# Recognizing an MmcQ-like protein with a helical minibinder

A phenylalanine on a loop is the landmark of this site on the MmcQ-like protein from Gammaproteobacteria. The surrounding surface combines nonpolar strand residues, a histidine-bearing loop and several lysines.

Target sequence: MEQVHLEHYLHNLKAAQQDYPFGPDVLVYKVMGKMFALLTKNEAGCSVNLKAQPSDVEVLVDEFMAISPGYHMNKRHWITVKLKGDVPAGMIENLAGQSYALVVSKLTKKLQLELDELAYIGKE

Starting minibinder, 83 residues: SPMSREEIIEEQFEKAVDLEKTVRFHEGLLERLKSLLERLAAGEGSSEQLLEDIADTIIQILMSGDYIPKLIREIRELEEMLQ

Predicted structure:
Amino acid sequence: MEQVHLEHYLHNLKAAQQDYPFGPDVLVYKVMGKMFALLTKNEAGCSVNLKAQPSDVEVLVDEFMAISPGYHMNKRHWITVKLKGDVPAGMIENLAGQSYALVVSKLTKKLQLELDELAYIGKE
Amino acid sequence: SPMSREEIIEEQFEKAVDLEKTVRFHEGLLERLKSLLERLAAGEGSSEQLLEDIADTIIQILMSGDYIPKLIREIRELEEMLQ
């Protein structure tokens, strides 16, 4: 999967905001102030860190060479997905969408209502 | 082709702006962490959700804390090119 295609997908998620708070090589994606994706480019290639349920992390790491356990604290889990490897591009998009949905599901009810009230601004 | 003196000064200025922004971002994360810890101690909201927010905040504190010295080193290297 090409980096620019994943950036386009992440950018078009509702109320997703991109920033570079850790420098130009790390793109941070947030929804309502919460991280759901970190896209890193270096000489070894491009990878994305995504949130996943702990049971899903175990299965994904076992099934795919391009997926490894990401950094996590307490009961949260992140996976690291290499964009070039044995994970199909459509699956990378699904995992990114699931990370977004997981983060949204754990927002306060107030923030979920605020998110729901935002008009979807078409990102052409 | 080697950078001109003017190009070096411009690059150094841009990195100094980035450093200031990164330090302010890092300070904001520390304030957020303090607020989250106070809410946890007060029993406000879901302790599970507060712990997740704390962990996310700590990740960002660590990442910005790593970027700050990298920027300082880069600025120093550009300064050495100006001597």

All structures and binding effects here are computed, so they are plausible estimates and not measurements.

At the start, binder Gln60, Met63, Ser64 and Tyr67 on helix 2 gather around that landmark, target Phe22, joined by Phe25 from helix 1. Acidic residues earlier in helix 2 pair with target lysines. Each trial makes one or more swaps in the template, the best design so far, and is compared with it.

## Trial 1: Leu62 to Phe

Binder Leu62, on helix 2, has no lasting contact with the target. Swapping it for Phe leaves predicted affinity about the same. The ring finds no steady partner either, and the template stands.

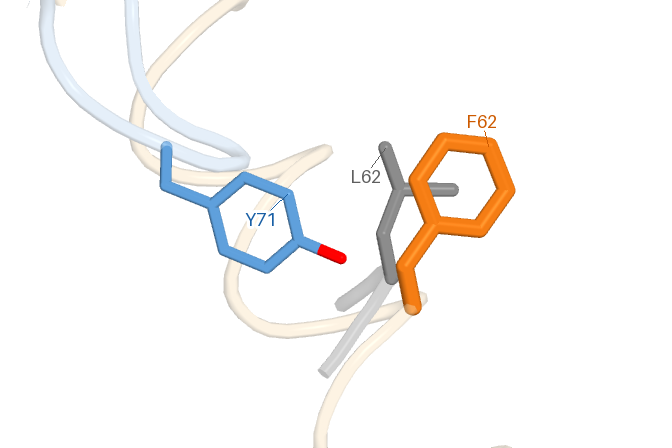
Leu62 to Phe near target Tyr71, with the old side chain gray, the new one orange and target residues blue. Here and below, any dashes link polar atoms that lie close in one sampled model; the discussion ignores those that don't recur across predictions.

## Trial 2: Asp53 to Ala

Ala replaces binder Asp53, which forms a salt bridge from helix 2 to target Lys34. Predicted affinity falls, and Asp stays. The variant cannot be placed reliably on the target, suggesting that the charge pair helps to position this particular template.

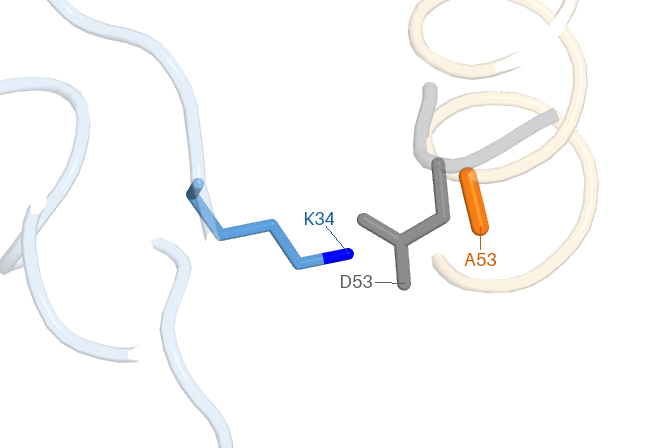
Asp53 to Ala, shown with target Lys34.

## Trial 3: Leu62 to Asn and Met63 to Phe

Neighbors on helix 2 change together: the unengaged Leu62 becomes Asn, and Met63, which rests against target Phe22 and Leu38, becomes Phe. The pair is predicted to strengthen binding, and both swaps enter the template.

Phe63 keeps the methionine's partners and adds target Val26, His72 and Met73, while Asn62 lies against His72 and hydrogen-bonds to its backbone. The binder shifts, bringing its Ile59 onto target Trp78 and its Asp66 into hydrogen bonds with target Tyr71 and His72. Binder Arg32 moves away from the like charge of target Lys34, but binder Asp56 and Gln60 lose their respective bonds to target Lys51 and Lys30. Fuller packing and new polar bonds probably outweigh those losses, though neither swap can be credited alone.

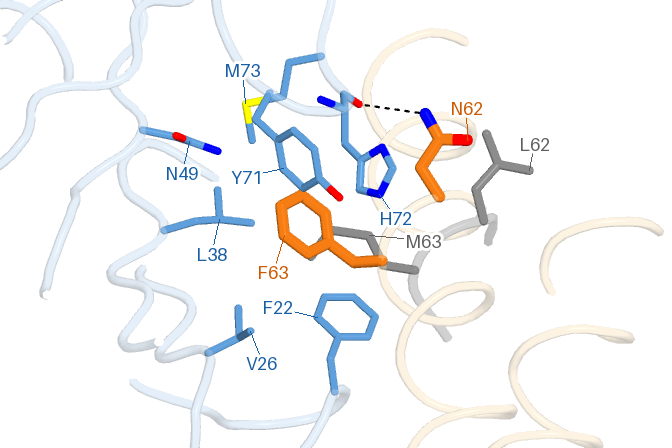
Leu62 to Asn and Met63 to Phe among target Phe22, Val26, Leu38, His72 and Met73.

## Trial 4: Ala55 to Asp

Binder Ala55, a helix 2 residue without a steady partner, becomes Asp. The predicted effect is positive, and the swap is carried forward. Asp55 hydrogen-bonds to target Asn74, and binder Glu48 gains a salt bridge with target Lys106. The carboxylate plausibly helps by engaging a loop amide to which a methyl group cannot bond.

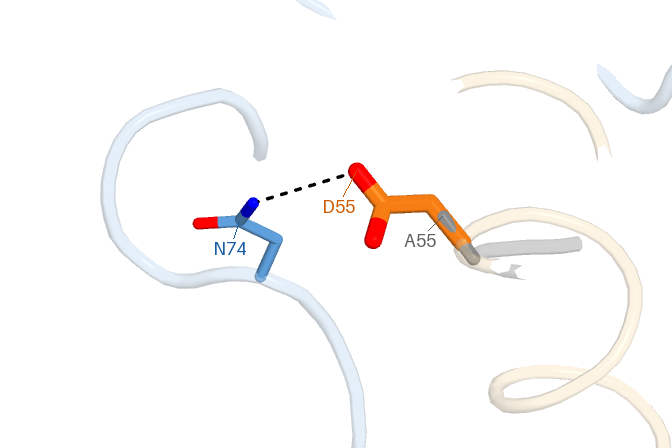
Ala55 to Asp beside target Asn74.

## Trial 5: Glu48 to Asp

This swap shortens binder Glu48, the helix 2 partner of target Lys106, while preserving its charge. The variant scores level with the template and is not adopted. Asp48 makes no lasting contact, so that salt bridge seems to contribute little.

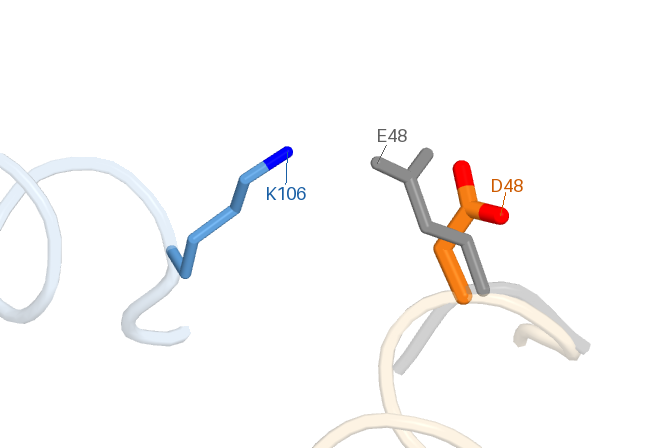
Glu48 to Asp, shown with target Lys106.

## Trial 6: Gln49 to Glu

Binder Gln49, on helix 2, only grazes target Lys106 and Thr108. With Glu in its place, predicted affinity holds steady and the template is unchanged. Glu49 brushes Thr108 and forms no salt bridge, apparently leaving its charge unused.

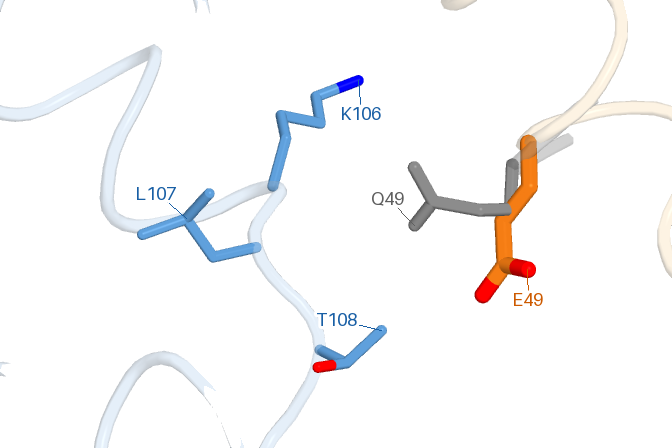
Gln49 to Glu near target Lys106, Leu107 and Thr108.

## Trial 7: Gln60 to Trp

Trp takes the place of binder Gln60, which lies against target Phe22 and Met35. The swap is predicted to destabilize the complex and is dropped. The indole keeps those partners and adds target Pro21 and Lys30, while binder Asp56 gains a salt bridge to target Lys34. These gains do not explain the result, although the bulky ring may fit with some strain.

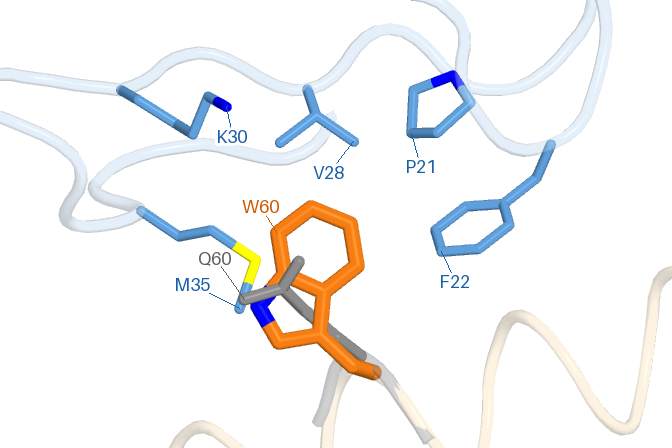
Gln60 to Trp among target Pro21, Phe22, Lys30 and Met35.

## Trial 8: Asp56 to Ile

Binder Asp56, midway along helix 2 and in light contact with target Lys34 and Met35, becomes Ile. Predicted affinity falls sharply, so Asp remains. Ile56 finds no steady partner, binder Asp53 loses its bridge to target Lys34, and binder Phe25 leaves target Phe22. A branched, nonpolar side chain may sit poorly here and disturb the binder's seating.

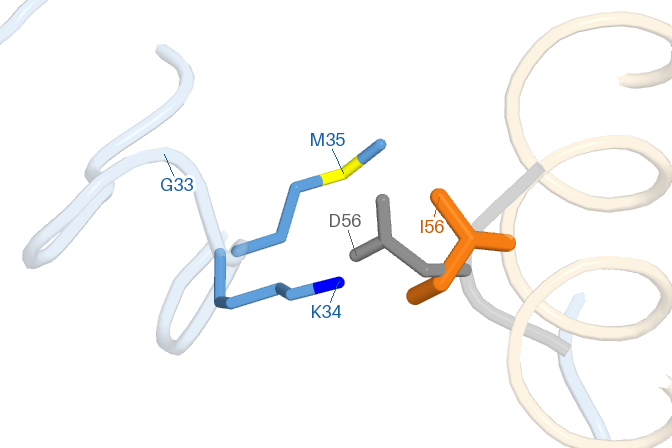
Asp56 to Ile beside target Gly33, Lys34 and Met35.

## Trial 9: Phe63 to Gln

Gln replaces binder Phe63, which nestles among target Phe22, Val26, Leu38, His72 and Met73. The variant scores far below the template and is discarded. Gln63 retains only Phe22 and Leu38. Binder Asp66 loses its bond to target Tyr71 and its packing against His72, although binder Asp56 settles onto target Met35. The ring probably fills a largely nonpolar hollow between the target's loops in a way that a flexible amide cannot.

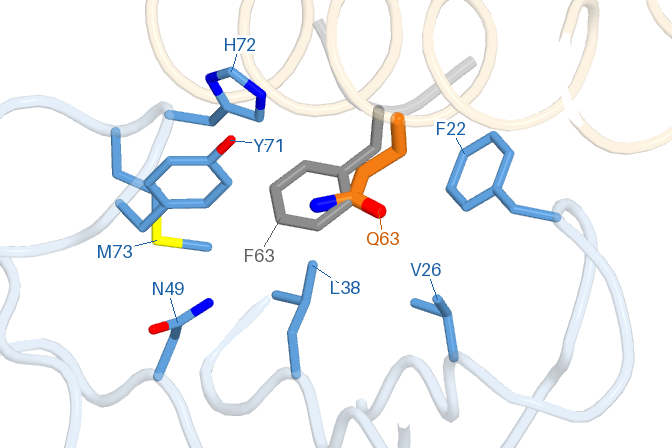
Phe63 to Gln among target Phe22, Val26, Leu38, Tyr71, His72 and Met73.

## Trial 10: Glu52 to Leu and Tyr67 to Ser

On helix 2, Leu replaces Glu52, which pairs with target Lys51, and Ser replaces Tyr67, which covers target Phe22 and Gly23. Together they are predicted to weaken binding, and neither is kept.

Leu52 merely skims target Lys51 and Lys106, while Ser67 hydrogen-bonds to the backbone of Phe22. Binder Asp56 gains contact with target Met35, but binder Asp55 loses its bond to target Asn74. The cost could lie in the missing polar links, the missing ring or both.

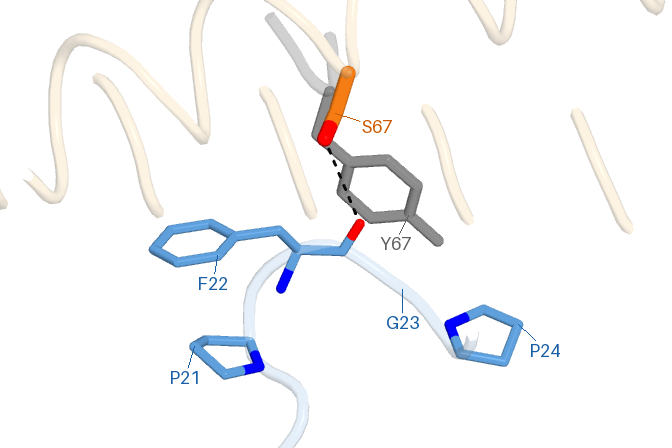
Tyr67 to Ser beside target Pro21, Phe22, Gly23 and Pro24.

## Trial 11: Thr22 to Trp

Binder Thr22, on helix 1, just reaches target Pro21. Swapping it for Trp has a strongly negative predicted effect, and Thr stays. The indole presses on target Pro21 and Phe22. Binder Phe63 and Tyr67 pick up target Tyr71 and Pro24 respectively, while binder Ser64 parts from Phe22. Crowding of this loop is a possible cause, but the contacts alone do not account for so large a loss.

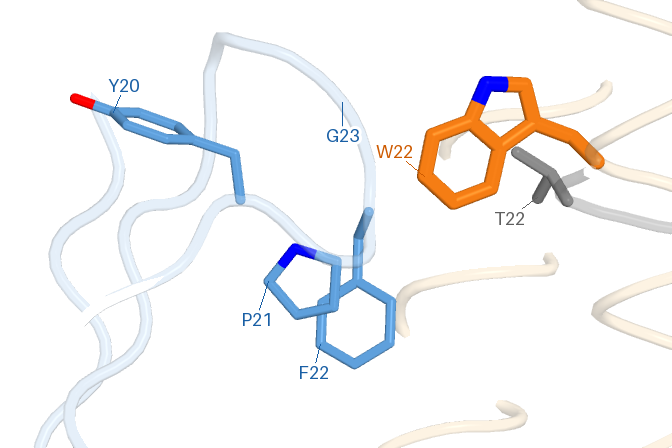
Binder Thr22 to Trp near target Tyr20, Pro21, Phe22 and Gly23.

## Trial 12: Ser64 to Ile

Binder Ser64, which touches target Phe22, becomes Ile. The predicted effect is neutral, and the template keeps Ser. Ile64 meets the same ring while binder Phe25 loses it, so one nonpolar contact may simply substitute for another.

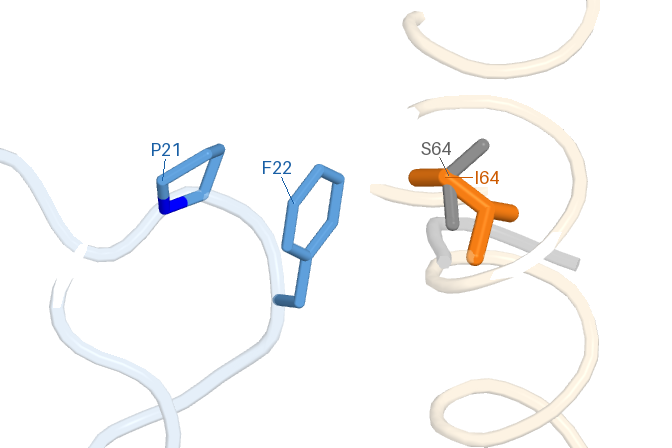
Ser64 to Ile beside target Pro21 and Phe22.

## Trial 13: Phe25 to Trp and Glu52 to Arg

Binder Phe25, resting on target Phe22, becomes Trp, and binder Glu52, paired with target Lys51, becomes Arg. Predicted affinity falls, and both swaps are set aside. Trp25 contacts target Pro21 and Phe22. Arg52 lies against target Lys106, which loses its bridge to binder Glu48. A positive charge among lysines is a likely liability, but its effect cannot be separated from that of the larger ring.

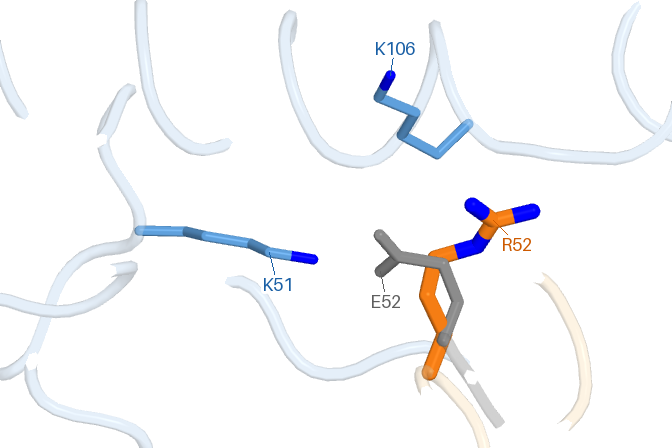
Glu52 to Arg, shown with target Lys51 and Lys106.

## Trial 14: Asp53 to Pro

Pro replaces binder Asp53, still bridged to target Lys34. The variant scores about even with the template, which is retained. Pro53 has no steady partner, but binder Glu52 now pairs with Lys34. That compensation, in a template with a broader interface, may explain why Pro is tolerated where Ala earlier is not, despite proline's tendency to disrupt helices.

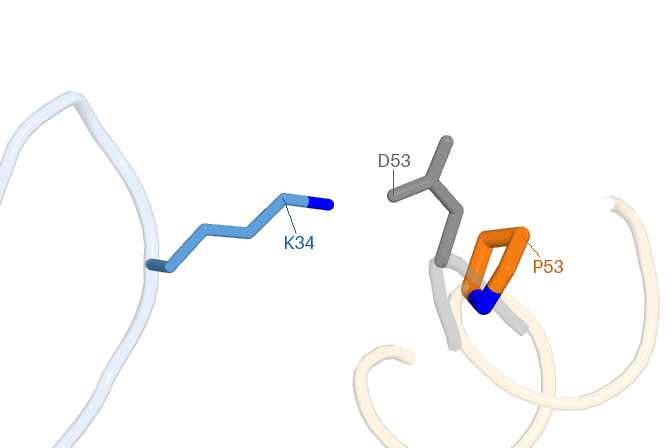
Asp53 to Pro near target Lys34.

## Trial 15: Asp66 to Tyr

Binder Asp66, late in helix 2, hydrogen-bonds to target Tyr71 and His72 and rests against the histidine. A swap to Tyr is predicted to destabilize the complex severely and is rejected. No dependable bound arrangement emerges. Presumably the long phenol cannot reproduce the bonding geometry of a compact carboxylate.

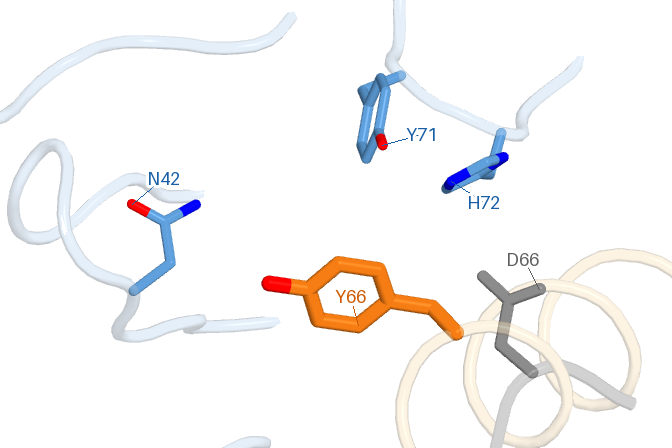
Asp66 to Tyr, shown with target Asn42, Tyr71 and His72.

## Trial 16: Gln49 to Asn

Asn shortens binder Gln49, which lightly contacts target Lys106 and Thr108. Predicted affinity is essentially unchanged, and Gln stays. Asn49 only brushes Lys106, as might be expected at the rim of the interface.

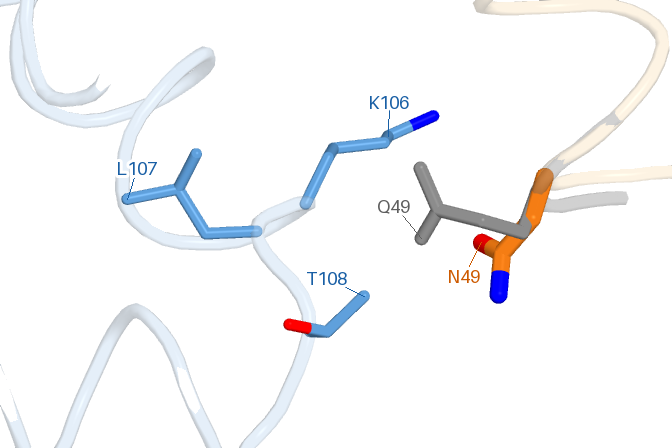
Gln49 to Asn near target Lys106, Leu107 and Thr108.

## Trial 17: Gln49 to His

The same binder glutamine, at the edge of target Lys106 and Thr108, becomes His. The variant scores on a par with the template and is not carried forward. His49 hydrogen-bonds to the backbone of Lys106 and leans on Thr108, but such peripheral contacts may offer little over contact with water.

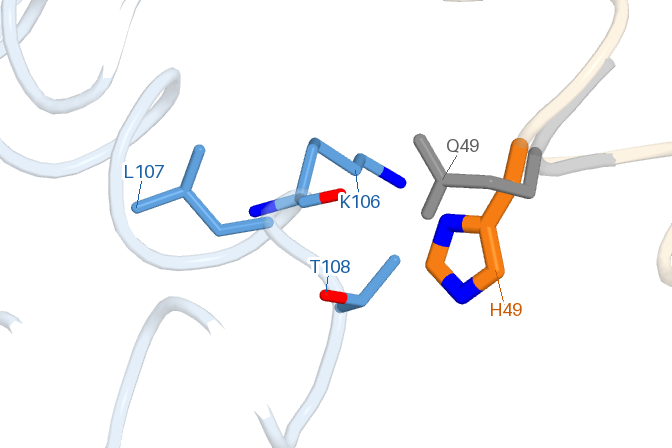
Gln49 to His beside target Lys106, Leu107 and Thr108.

## Trial 18: Glu52 to Gly and Ile59 to Lys

Gly replaces binder Glu52, the partner of target Lys51, and Lys replaces binder Ile59, which reaches from helix 2 to target Met35, Met73 and Trp78. The pair is predicted to weaken binding greatly and is discarded. The variant has no trustworthy placement on the target. A charge in a nonpolar patch is probably costly, but Gly also removes a salt bridge and can loosen a helix, so either swap may contribute.

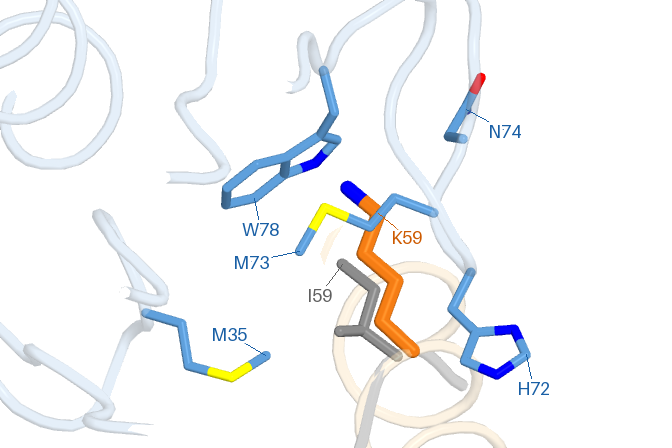
Ile59 to Lys, with the variant overlaid on the template's pose, among target Met35, His72, Met73, Asn74 and Trp78.

## Trial 19: Asp56 to Gln

Binder Asp56, in glancing contact with target Lys34 and Met35, becomes Gln. Predicted affinity rises, and the swap joins the template. Gln56 lies along both residues and hydrogen-bonds to the backbone of Met35. Its advantage over both Asp and Ile likely comes from a longer reach combined with an amide tip that can bond to the strand.

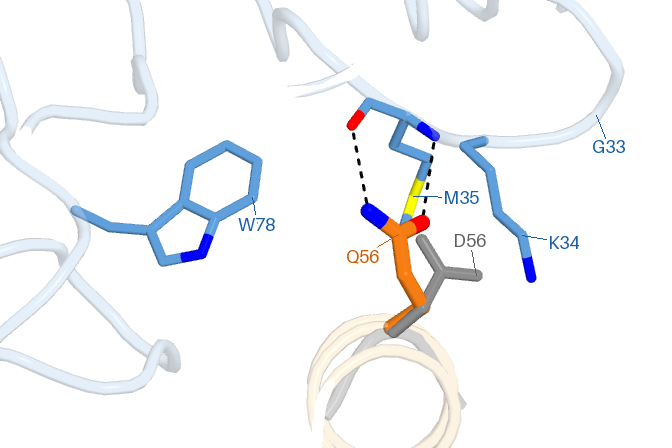
Asp56 to Gln among target Gly33, Lys34, Met35 and Trp78.

## The final design

The best design comes from trial 19 and carries Ala55 to Asp, Asp56 to Gln, Leu62 to Asn and Met63 to Phe. It scores far above the start, and its interface is predicted with confidence.

Final sequence: SPMSREEIIEEQFEKAVDLEKTVRFHEGLLERLKSLLERLAAGEGSSEQLLEDIDQTIIQINFSGDYIPKLIREIRELEEMLQ

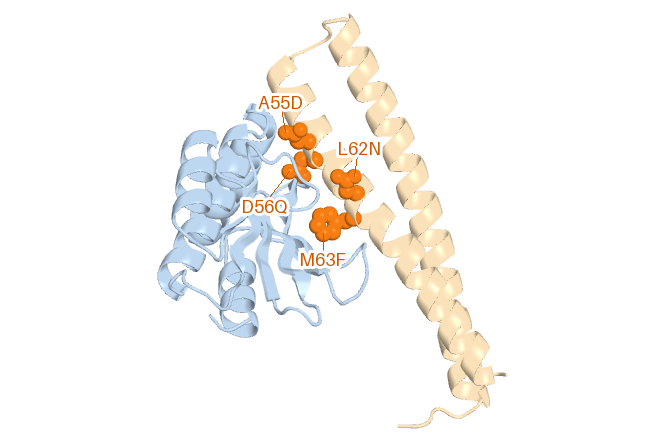
The whole final complex, with the target pale blue, the binder pale orange and side chains that differ from the start as orange spheres.

## What this target wants from a binder

The predictions favor a helix with a nonpolar center flanked by well-placed polar groups. Binder position 63 suits an aromatic ring among target Phe22, Val26, Leu38 and His72. Position 59 appears to need a nonpolar side chain against target Met35, Met73 and Trp78, although the evidence comes from a paired swap.

Around this center, the favored binder residues are Asp66 for target Tyr71 and His72, Asp55 for target Asn74, and Gln56 for the backbone of target Met35. Paired swaps also lend less certain support to binder Asn62 at target His72, Glu52 at target Lys51 and Tyr67 over target Phe22. Binder positions 48, 49 and 64 tolerate the swaps tried, while the need for Asp53 seems to depend on the template.

The predictions disfavor Trp at binder positions 22 and 60, Ile at 56, Gln at 63 and Tyr at 66, and probably positive charge at 52 or 59. Added contact alone does not reliably raise predicted affinity, and extra bulk against target Pro21 accompanies a predicted loss each time it appears.